The binder, a nanobody, covers a mostly helical surface of a bacterial CRM domain-containing protein, where acidic and basic side chains surround a small hydrophobic patch.

Target sequence: MPLTPKQKQTLKAQAHALHPIVLIGNNGFTDNVKKEIETGLEAHELIKIRMQQTDRESRKETFKMICDTVHAEAIQLVGKVGILYRESARKNKVKK

Starting nanobody: QVQLVESGGGLVQAGGSLRLSCAASGRTFSKYIMAWFRQAPGKEREFVAAVSRNGVKVYADSVKGRFTISRDNAKNTVFLQMNSLKPEDTAVYYCAAIDPDYSFLSTDRYRYWGQGTQVTVSS

Modelled complex:
């Protein structure tokens, strides 16, 4: 289900206190990075990642490709930090 | 406004290699995410690999480590280097282009498609 603007705003607030759990370094969006992100989303649903790329347009494009790849909602991208959300299959008992 | 033409397909034995090329007409090539899809008889068209405008590459799990996508924006060409080919790689391979505002996995959002090139891998 697509997120409403209100749902995204709530998730942004919840993400404020999170620490990045995945670092995307010089090698970029590798298979190992993808697996780390998948694990984080399944465990926590809402995660923060950090990208080391210096170019803003490259970070935006990389973040979009990541979110698309893992089927996650792009909640926020601020500087080098991206926030993404995906419902966990194990927690998918929420109605509506 | 964009025409895509694949080449490089053929018959190859398992373990072999092929390099597919996709030539795009027009100078708008650099605006798109470029992708390869494949379709075996009786199966749905499936995603193989994509490369973003700035060079981010994504692969289907079934081809990781064996296939490499690349693009040359100066020549308006995208490539698929296929190594360690298996019989299950047998399919028609399509080059396709999508607006980066859409998910590259949304097959229905790909606006431009090539005619396809046959790859046949014999055991």
């Amino acid at each position: 289900m697509p997120l409403t603007p209100k749902q995204k705003q709530t998730l942004k607030a919840q993400a404020h206190a999170l620490h990045p759990i995945v670092l995307i370094g010089n090698n970029g969006f590798t298979d190992n990075v993808k697996k780390e992100i998948e694990t984080g989303l399944e465990a926590h649903e809402l995660i923060k990642i950090r990208m080391q790329q210096t170019d803003r347009e490259s970070r935006k494009e990389t973040f979009k490709m990541i979110c698309d790849t893992v089927h996650a909602e792009a909640i926020q991208l601020v500087g080098k930090v991206g926030i993404l959300y995906r419902e966990s299959a194990r927690k998918n008992k929420v109605k509506k | 406004q964009v025409q895509l033409v694949e080449s490089g397909g053929g018959l190859v034995q398992a373990g072999g290699s092929l390099r597919l090329s996709c030539a795009a007409s027009g100078r708008t090539f650099s605006k798109y995410i470029m992708a390869w899809f494949r379709q075996a008889p009786g199966k749905e068209r499936e995603f193989v690999a994509a490369v973003s405008r700035n060079g981010v590459k994504v692969y289907a799990d079934s081809v990781k480590g064996r296939f490499t996508i690349s693009r040359d924006n100066a020549k308006n060409t995208v490539f698929l280097q296929m190594n360690s080919l298996k019989p299950e790689d047998t399919a028609v391979y399509y080059c396709a282009a999508i607006d980066p505002d859409y998910s590259f996995l949304s097959t229905d959002r790909y606006r431009y498609w090539g005619q396809g090139t046959q790859v046949t891998v014999s055991s």

Numbering is sequential along each chain, not by an antibody scheme. CDR2 meets target F29, S58, E61, T62 and M65, CDR3 meets target K64, M65, D68 and T69, and the framework lies beside target D31 and K34. All structures and outcomes here are computed, with none measured experimentally.

## Mutant 1

P100F + Y102F, both in CDR3, is predicted to bind far better than the starting design. Both positions keep their backbone hydrogen bonds to target K64, and F100 now lies against target E61 and K64, plausibly covering their aliphatic stems. Binder I33 also reaches target M65, and binder F104 gains a backbone hydrogen bond to target D68, though binder N54 loses one to target E61. Neither swap is tested alone, and the pair becomes the current lead.

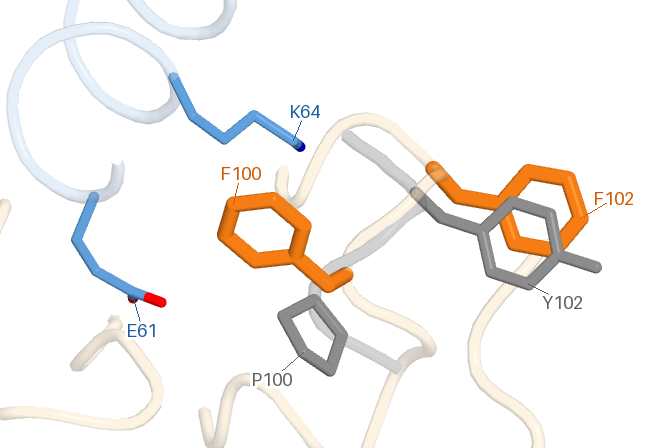
P100F + Y102F beside target E61 and K64, with old side chains gray, new ones orange and target residues blue. Only one of the repeated predictions is pictured each time, with dashes for its possible hydrogen bonds; the description keeps to bonds found in a majority of the models.

## Mutant 2

I33W + N54Y + V56H + V58L is computed to be strongly unfavorable, and the nanobody cannot be placed reliably. In the lead, binder I33, V56 and V58 all touch target M65, while binder N54 meets target E61. Every replacement is larger, so crowding is a possible cause.

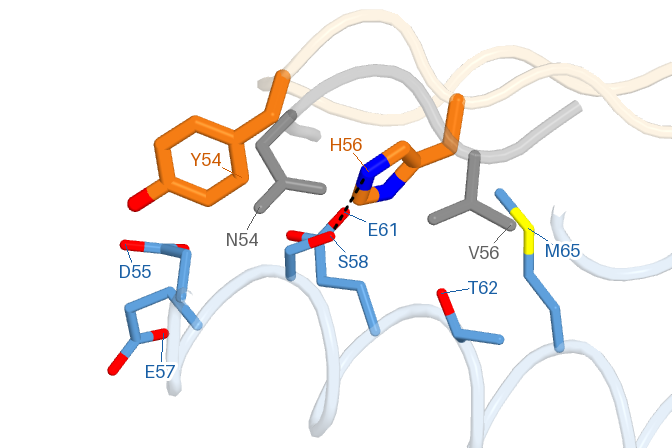
V56H and N54Y near target E61, T62 and M65.

## Mutant 3

With S52D + S103I, the modelled interaction gets much weaker and the pose becomes uncertain. Binder S52 hydrogen-bonds to target E61, where aspartate would bring a like charge. Isoleucine at 103 would put a branched hydrocarbon against target D68. Either could be responsible.

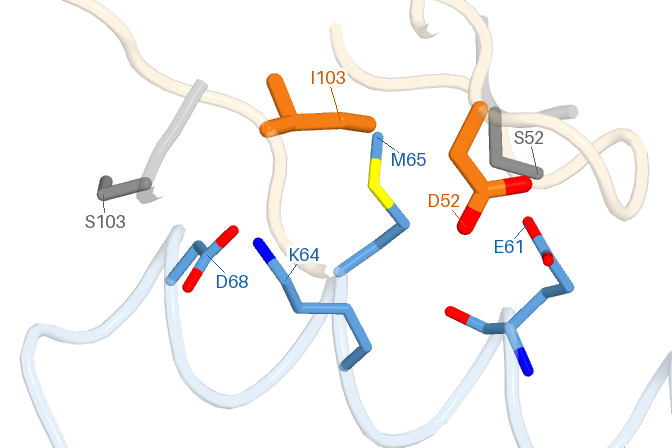
S103I and S52D laid onto the lead's pose, near target E61, M65 and D68.

## Mutant 4

N54D + F104V gives a large predicted loss, with no dependable binding mode. The ring of binder F104 spans target M65, D68 and T69, probably beyond valine's reach, and aspartate at 54 may repel target E61.

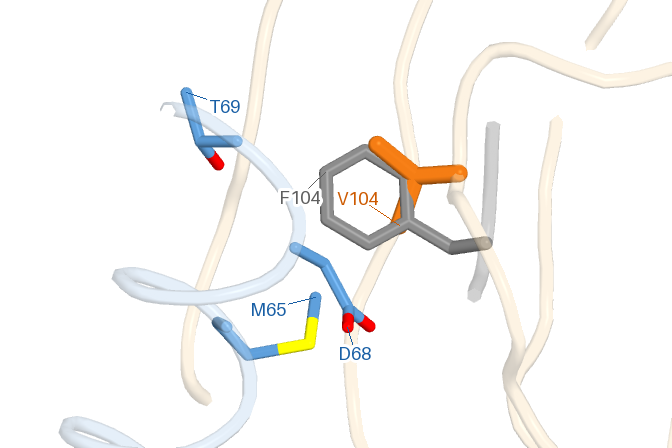
F104V laid onto the lead's pose, near target M65, D68 and T69.

## Mutant 5

V56H + F102Y underperforms by a wide margin in silico, leaving the placement unresolved. Position 102 touches target K64 through its backbone and held tyrosine at the start. Suspicion therefore falls on the polar histidine ring, which replaces a valine nestled against target E61, T62 and M65.

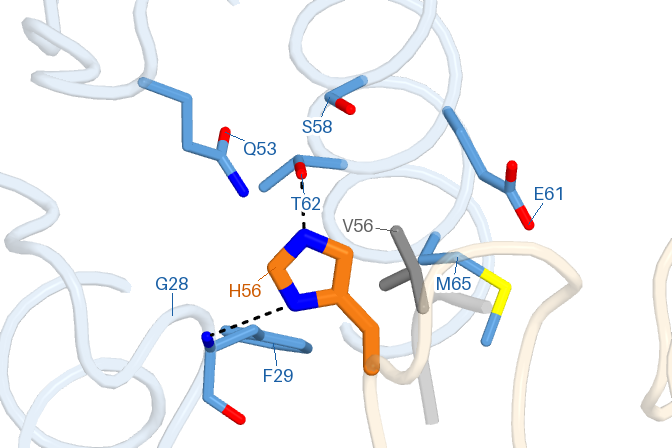
V56H near target F29, E61, T62 and M65.

## Mutant 6

V58L alone is predicted to bind far worse, and no reliable complex forms. Binder V58 rests on target F29 and M65. Leucine is also hydrophobic, so its extra length or different branching is the likely problem. This swap may also have sufficed to undo mutant 2.

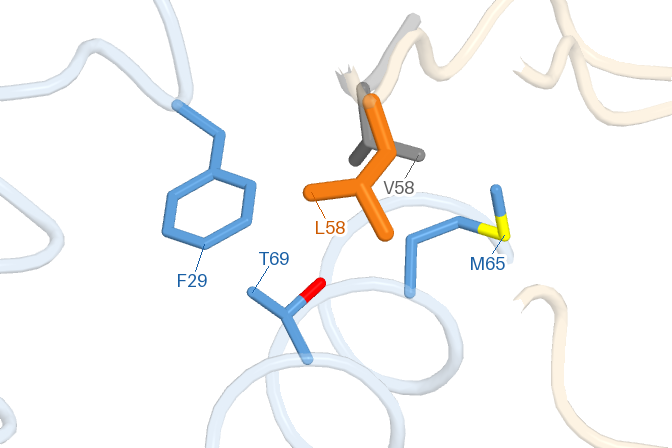
V58L laid onto the lead's pose, near target F29 and M65.

## Mutant 7

V56M leaves the modelled interaction about unchanged. Methionine keeps target T62 and M65 and trades target E61 for F29, while binder I33 and V58 lose their hold on the patch. The changes appear to cancel, and the lead stays.

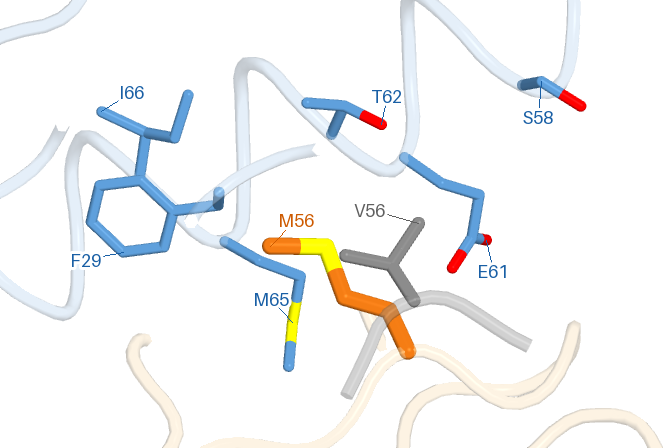
V56M near target F29, T62 and M65.

## Mutant 8

R53G + N54D is computed to be highly unfavorable, with no trustworthy pose. Binder R53 forms a salt bridge and a backbone hydrogen bond with target E61. Removing its charge and adding an acid next door probably makes CDR2 a poor partner for that glutamate.

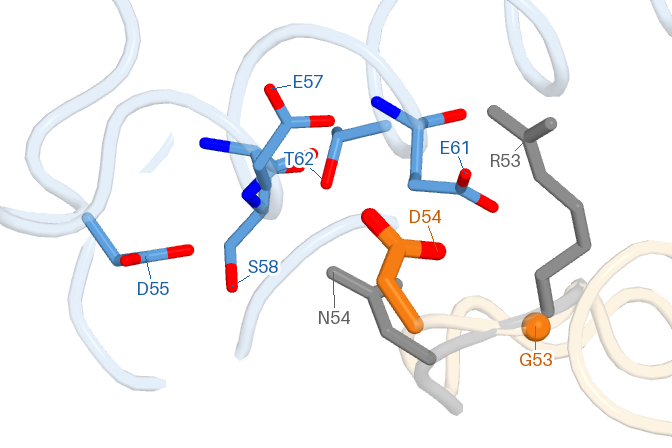
N54D and R53G laid onto the lead's pose, near target E57 and E61.

## Mutant 9

K31I + F100M + S103D + F104Y brings a steep predicted loss and an undefined orientation. Binder K31, in CDR1, has no consistent target contact. The other swaps remove the ring over target E61 and K64, set an acid beside target D68, and add a hydroxyl to the ring on target M65. Their effects cannot be separated.

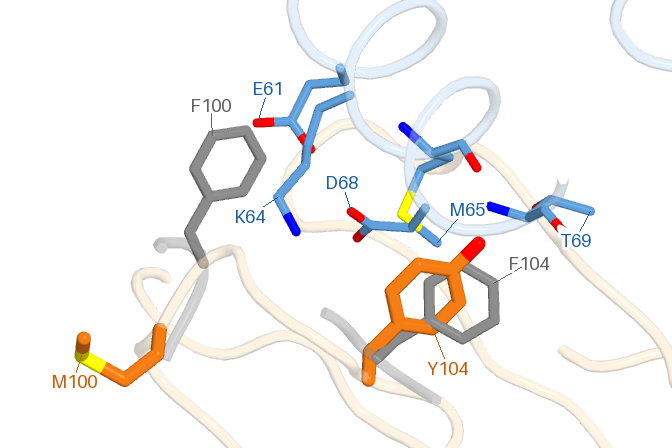
F104Y and F100M laid onto the lead's pose, near target E61, K64, M65 and D68.

## Mutant 10

For V56Y + L105A, the modelled interaction is much weaker and the docking doubtful. Tyrosine may be too bulky for the valine's site on target T62 and M65, and alanine probably forfeits the contact of binder L105 with target T69.

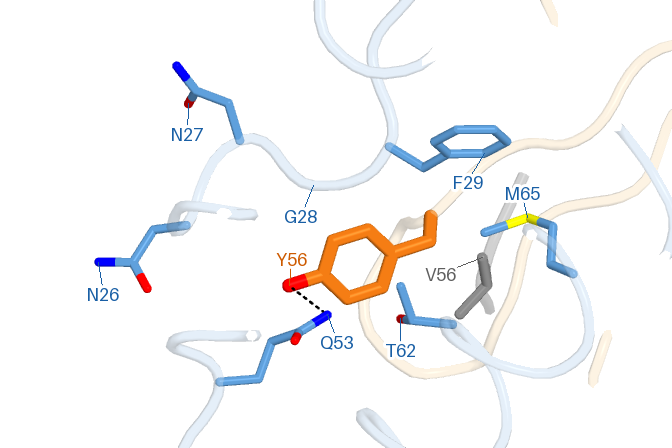
V56Y near target F29, T62 and M65.

## Mutant 11

V56S is predicted to bind far worse. Valine contacts target E61, T62 and M65, whereas serine only grazes M65. Binder I33 also loses target M65, and binder V58 loses target F29. Together with V56M, this suggests that position 56 needs enough nonpolar bulk to cover the patch.

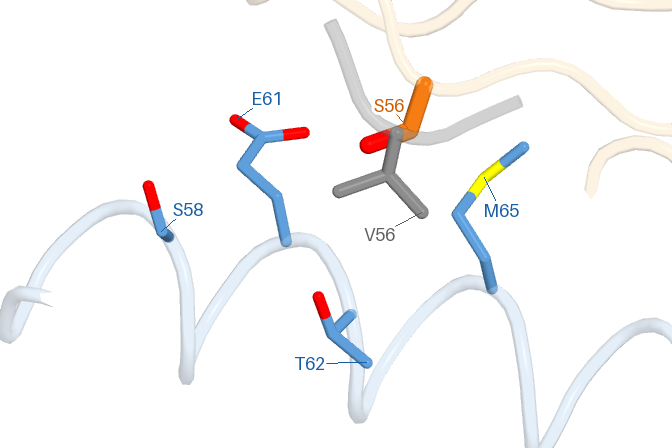
V56S near target E61, T62 and M65.

## Mutant 12

R53L + F100L + D101L + S103I underperforms heavily in silico and yields no credible pose. Aliphatic side chains replace the salt bridge to target E61, the ring over target K64, an aspartate at its edge and the serine beside target D68. This charged surface may offer them little, though no single swap can be blamed.

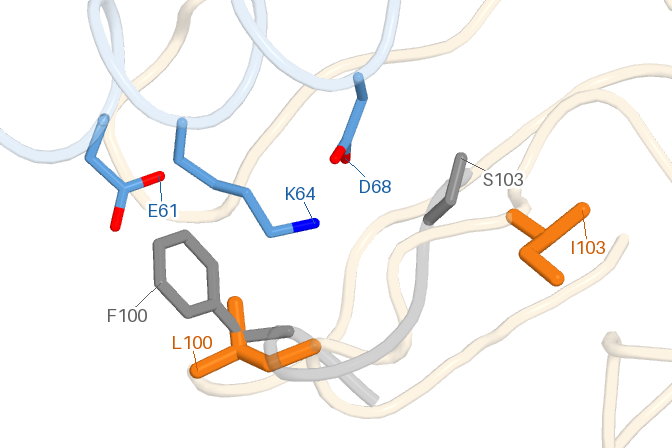
F100L and S103I laid onto the lead's pose, near target E61, K64 and D68.

## Mutant 13

N54K + D101T + F104S + L105F is computed to be very unfavorable, and its placement is uncertain. Lysine seems compatible with target E61, and position 101 is peripheral. Likelier causes are the loss of the F104 ring from target M65 and D68, or added bulk at 105 against target T69.

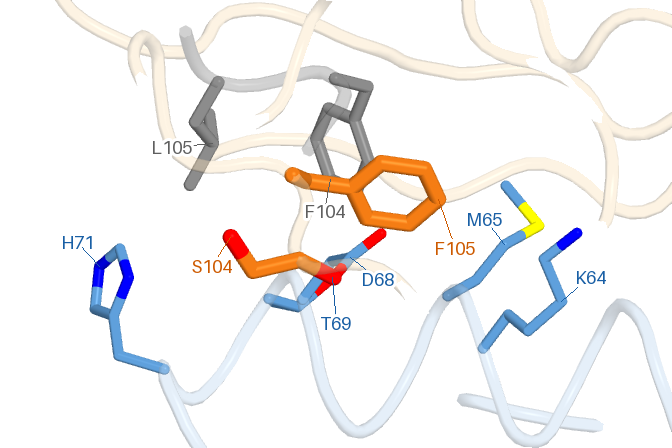
L105F and F104S near target M65, D68 and T69.

## Mutant 14

N54R produces a clear predicted gain. Asparagine touches only target E61, while arginine also extends to target E57 and restores the backbone hydrogen bond to E61. A long, positive side chain plausibly suits this acidic stretch, although it forms no salt bridge here. The mutant becomes the current lead.

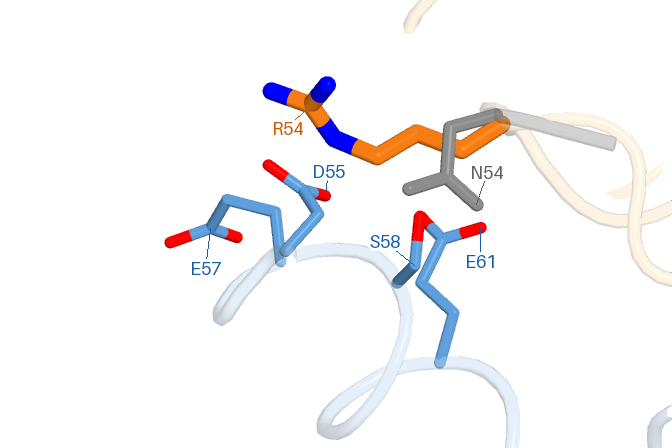
N54R near target E57 and E61.

## Mutant 15

D101E is essentially neutral in silico. Either acid only brushes target K64, so the extra methylene seems to have little to engage. A like-charge approach between binder D61 and target D31 disappears without evident benefit, and the lead stays.

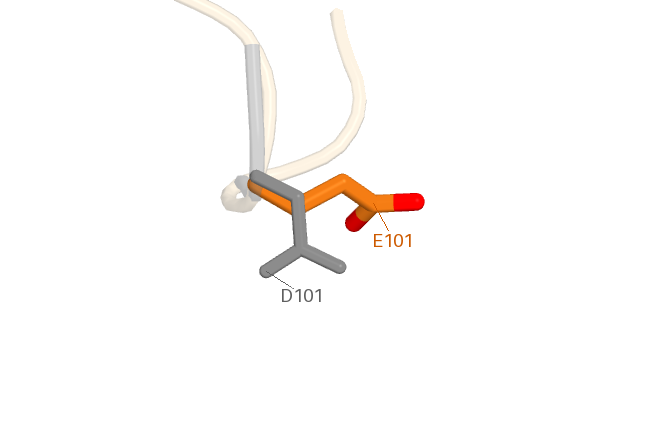
D101E, with no target residue close enough to be drawn.

## Mutant 16

R53Y + V56M + D101E + S103N outperforms the current lead in silico. Y53 gives up the arginine's bonds to target E61 and hardly contacts it, but binder R54 takes over the salt bridge. M56 covers target F29, T62 and M65, N103 stays against target D68, and E101 remains peripheral. Binder S52 and V58 lose target M65, and binder F104 loses target T69. V56M and D101E were each neutral alone, so the gain may come from the other swaps or from the combination. The contacts do not settle this, and the whole set is kept.

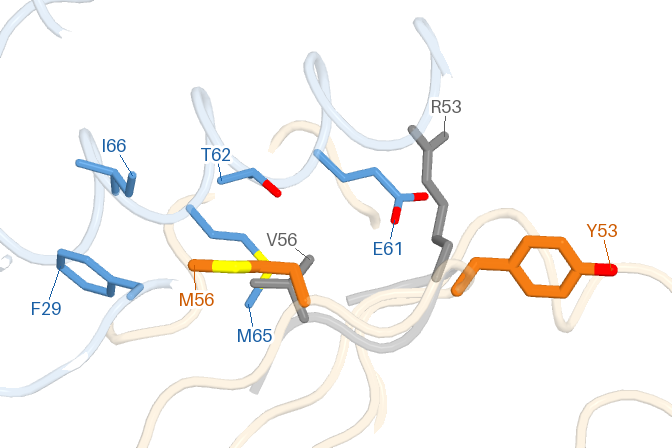
V56M and R53Y near target F29, E61, T62 and M65.

## What the target favors

Mutant 16 is the best design overall and is predicted to bind far better than the start, with a confidently modelled interface. It carries R53Y + N54R + V56M + P100F + D101E + Y102F + S103N.

Final nanobody: QVQLVESGGGLVQAGGSLRLSCAASGRTFSKYIMAWFRQAPGKEREFVAAVSYRGMKVYADSVKGRFTISRDNAKNTVFLQMNSLKPEDTAVYYCAAIDFEFNFLSTDRYRYWGQGTQVTVSS

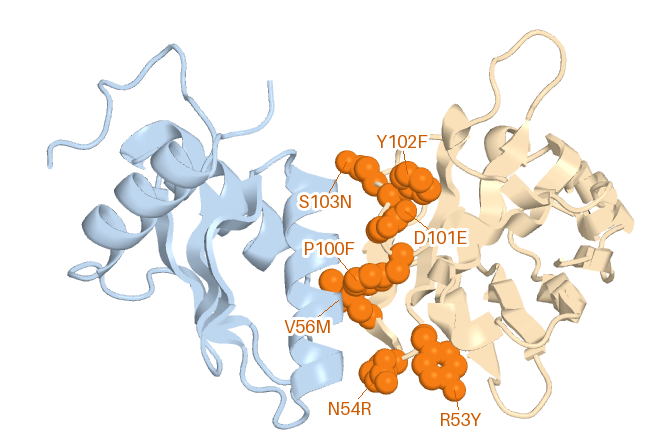
The final complex, with the target pale blue, the binder pale orange and side chains that differ from the start as orange spheres.

The predictions favor hydrophobic cover for target F29, T62 and M65, supplied by valine or methionine at binder position 56 with support from I33 and F104. Around target E57 and E61, they favor arginine at 54 and a hydrogen-bonding serine at 52. In CDR3, the best designs have phenylalanine at 100, 102 and 104, backbone hydrogen bonds to target K64 and D68, and a small, neutral polar residue at 103. Position 101 accepts either acid, and framework K64 of the binder pairs with target D31.

The clearest swaps to avoid are serine at 56 and leucine at 58, each computed to be costly alone. Acids facing target E61 or D68, rings at 56 and replacements for F104 also accompany predicted losses, but only in combined mutants, so those cautions are less certain.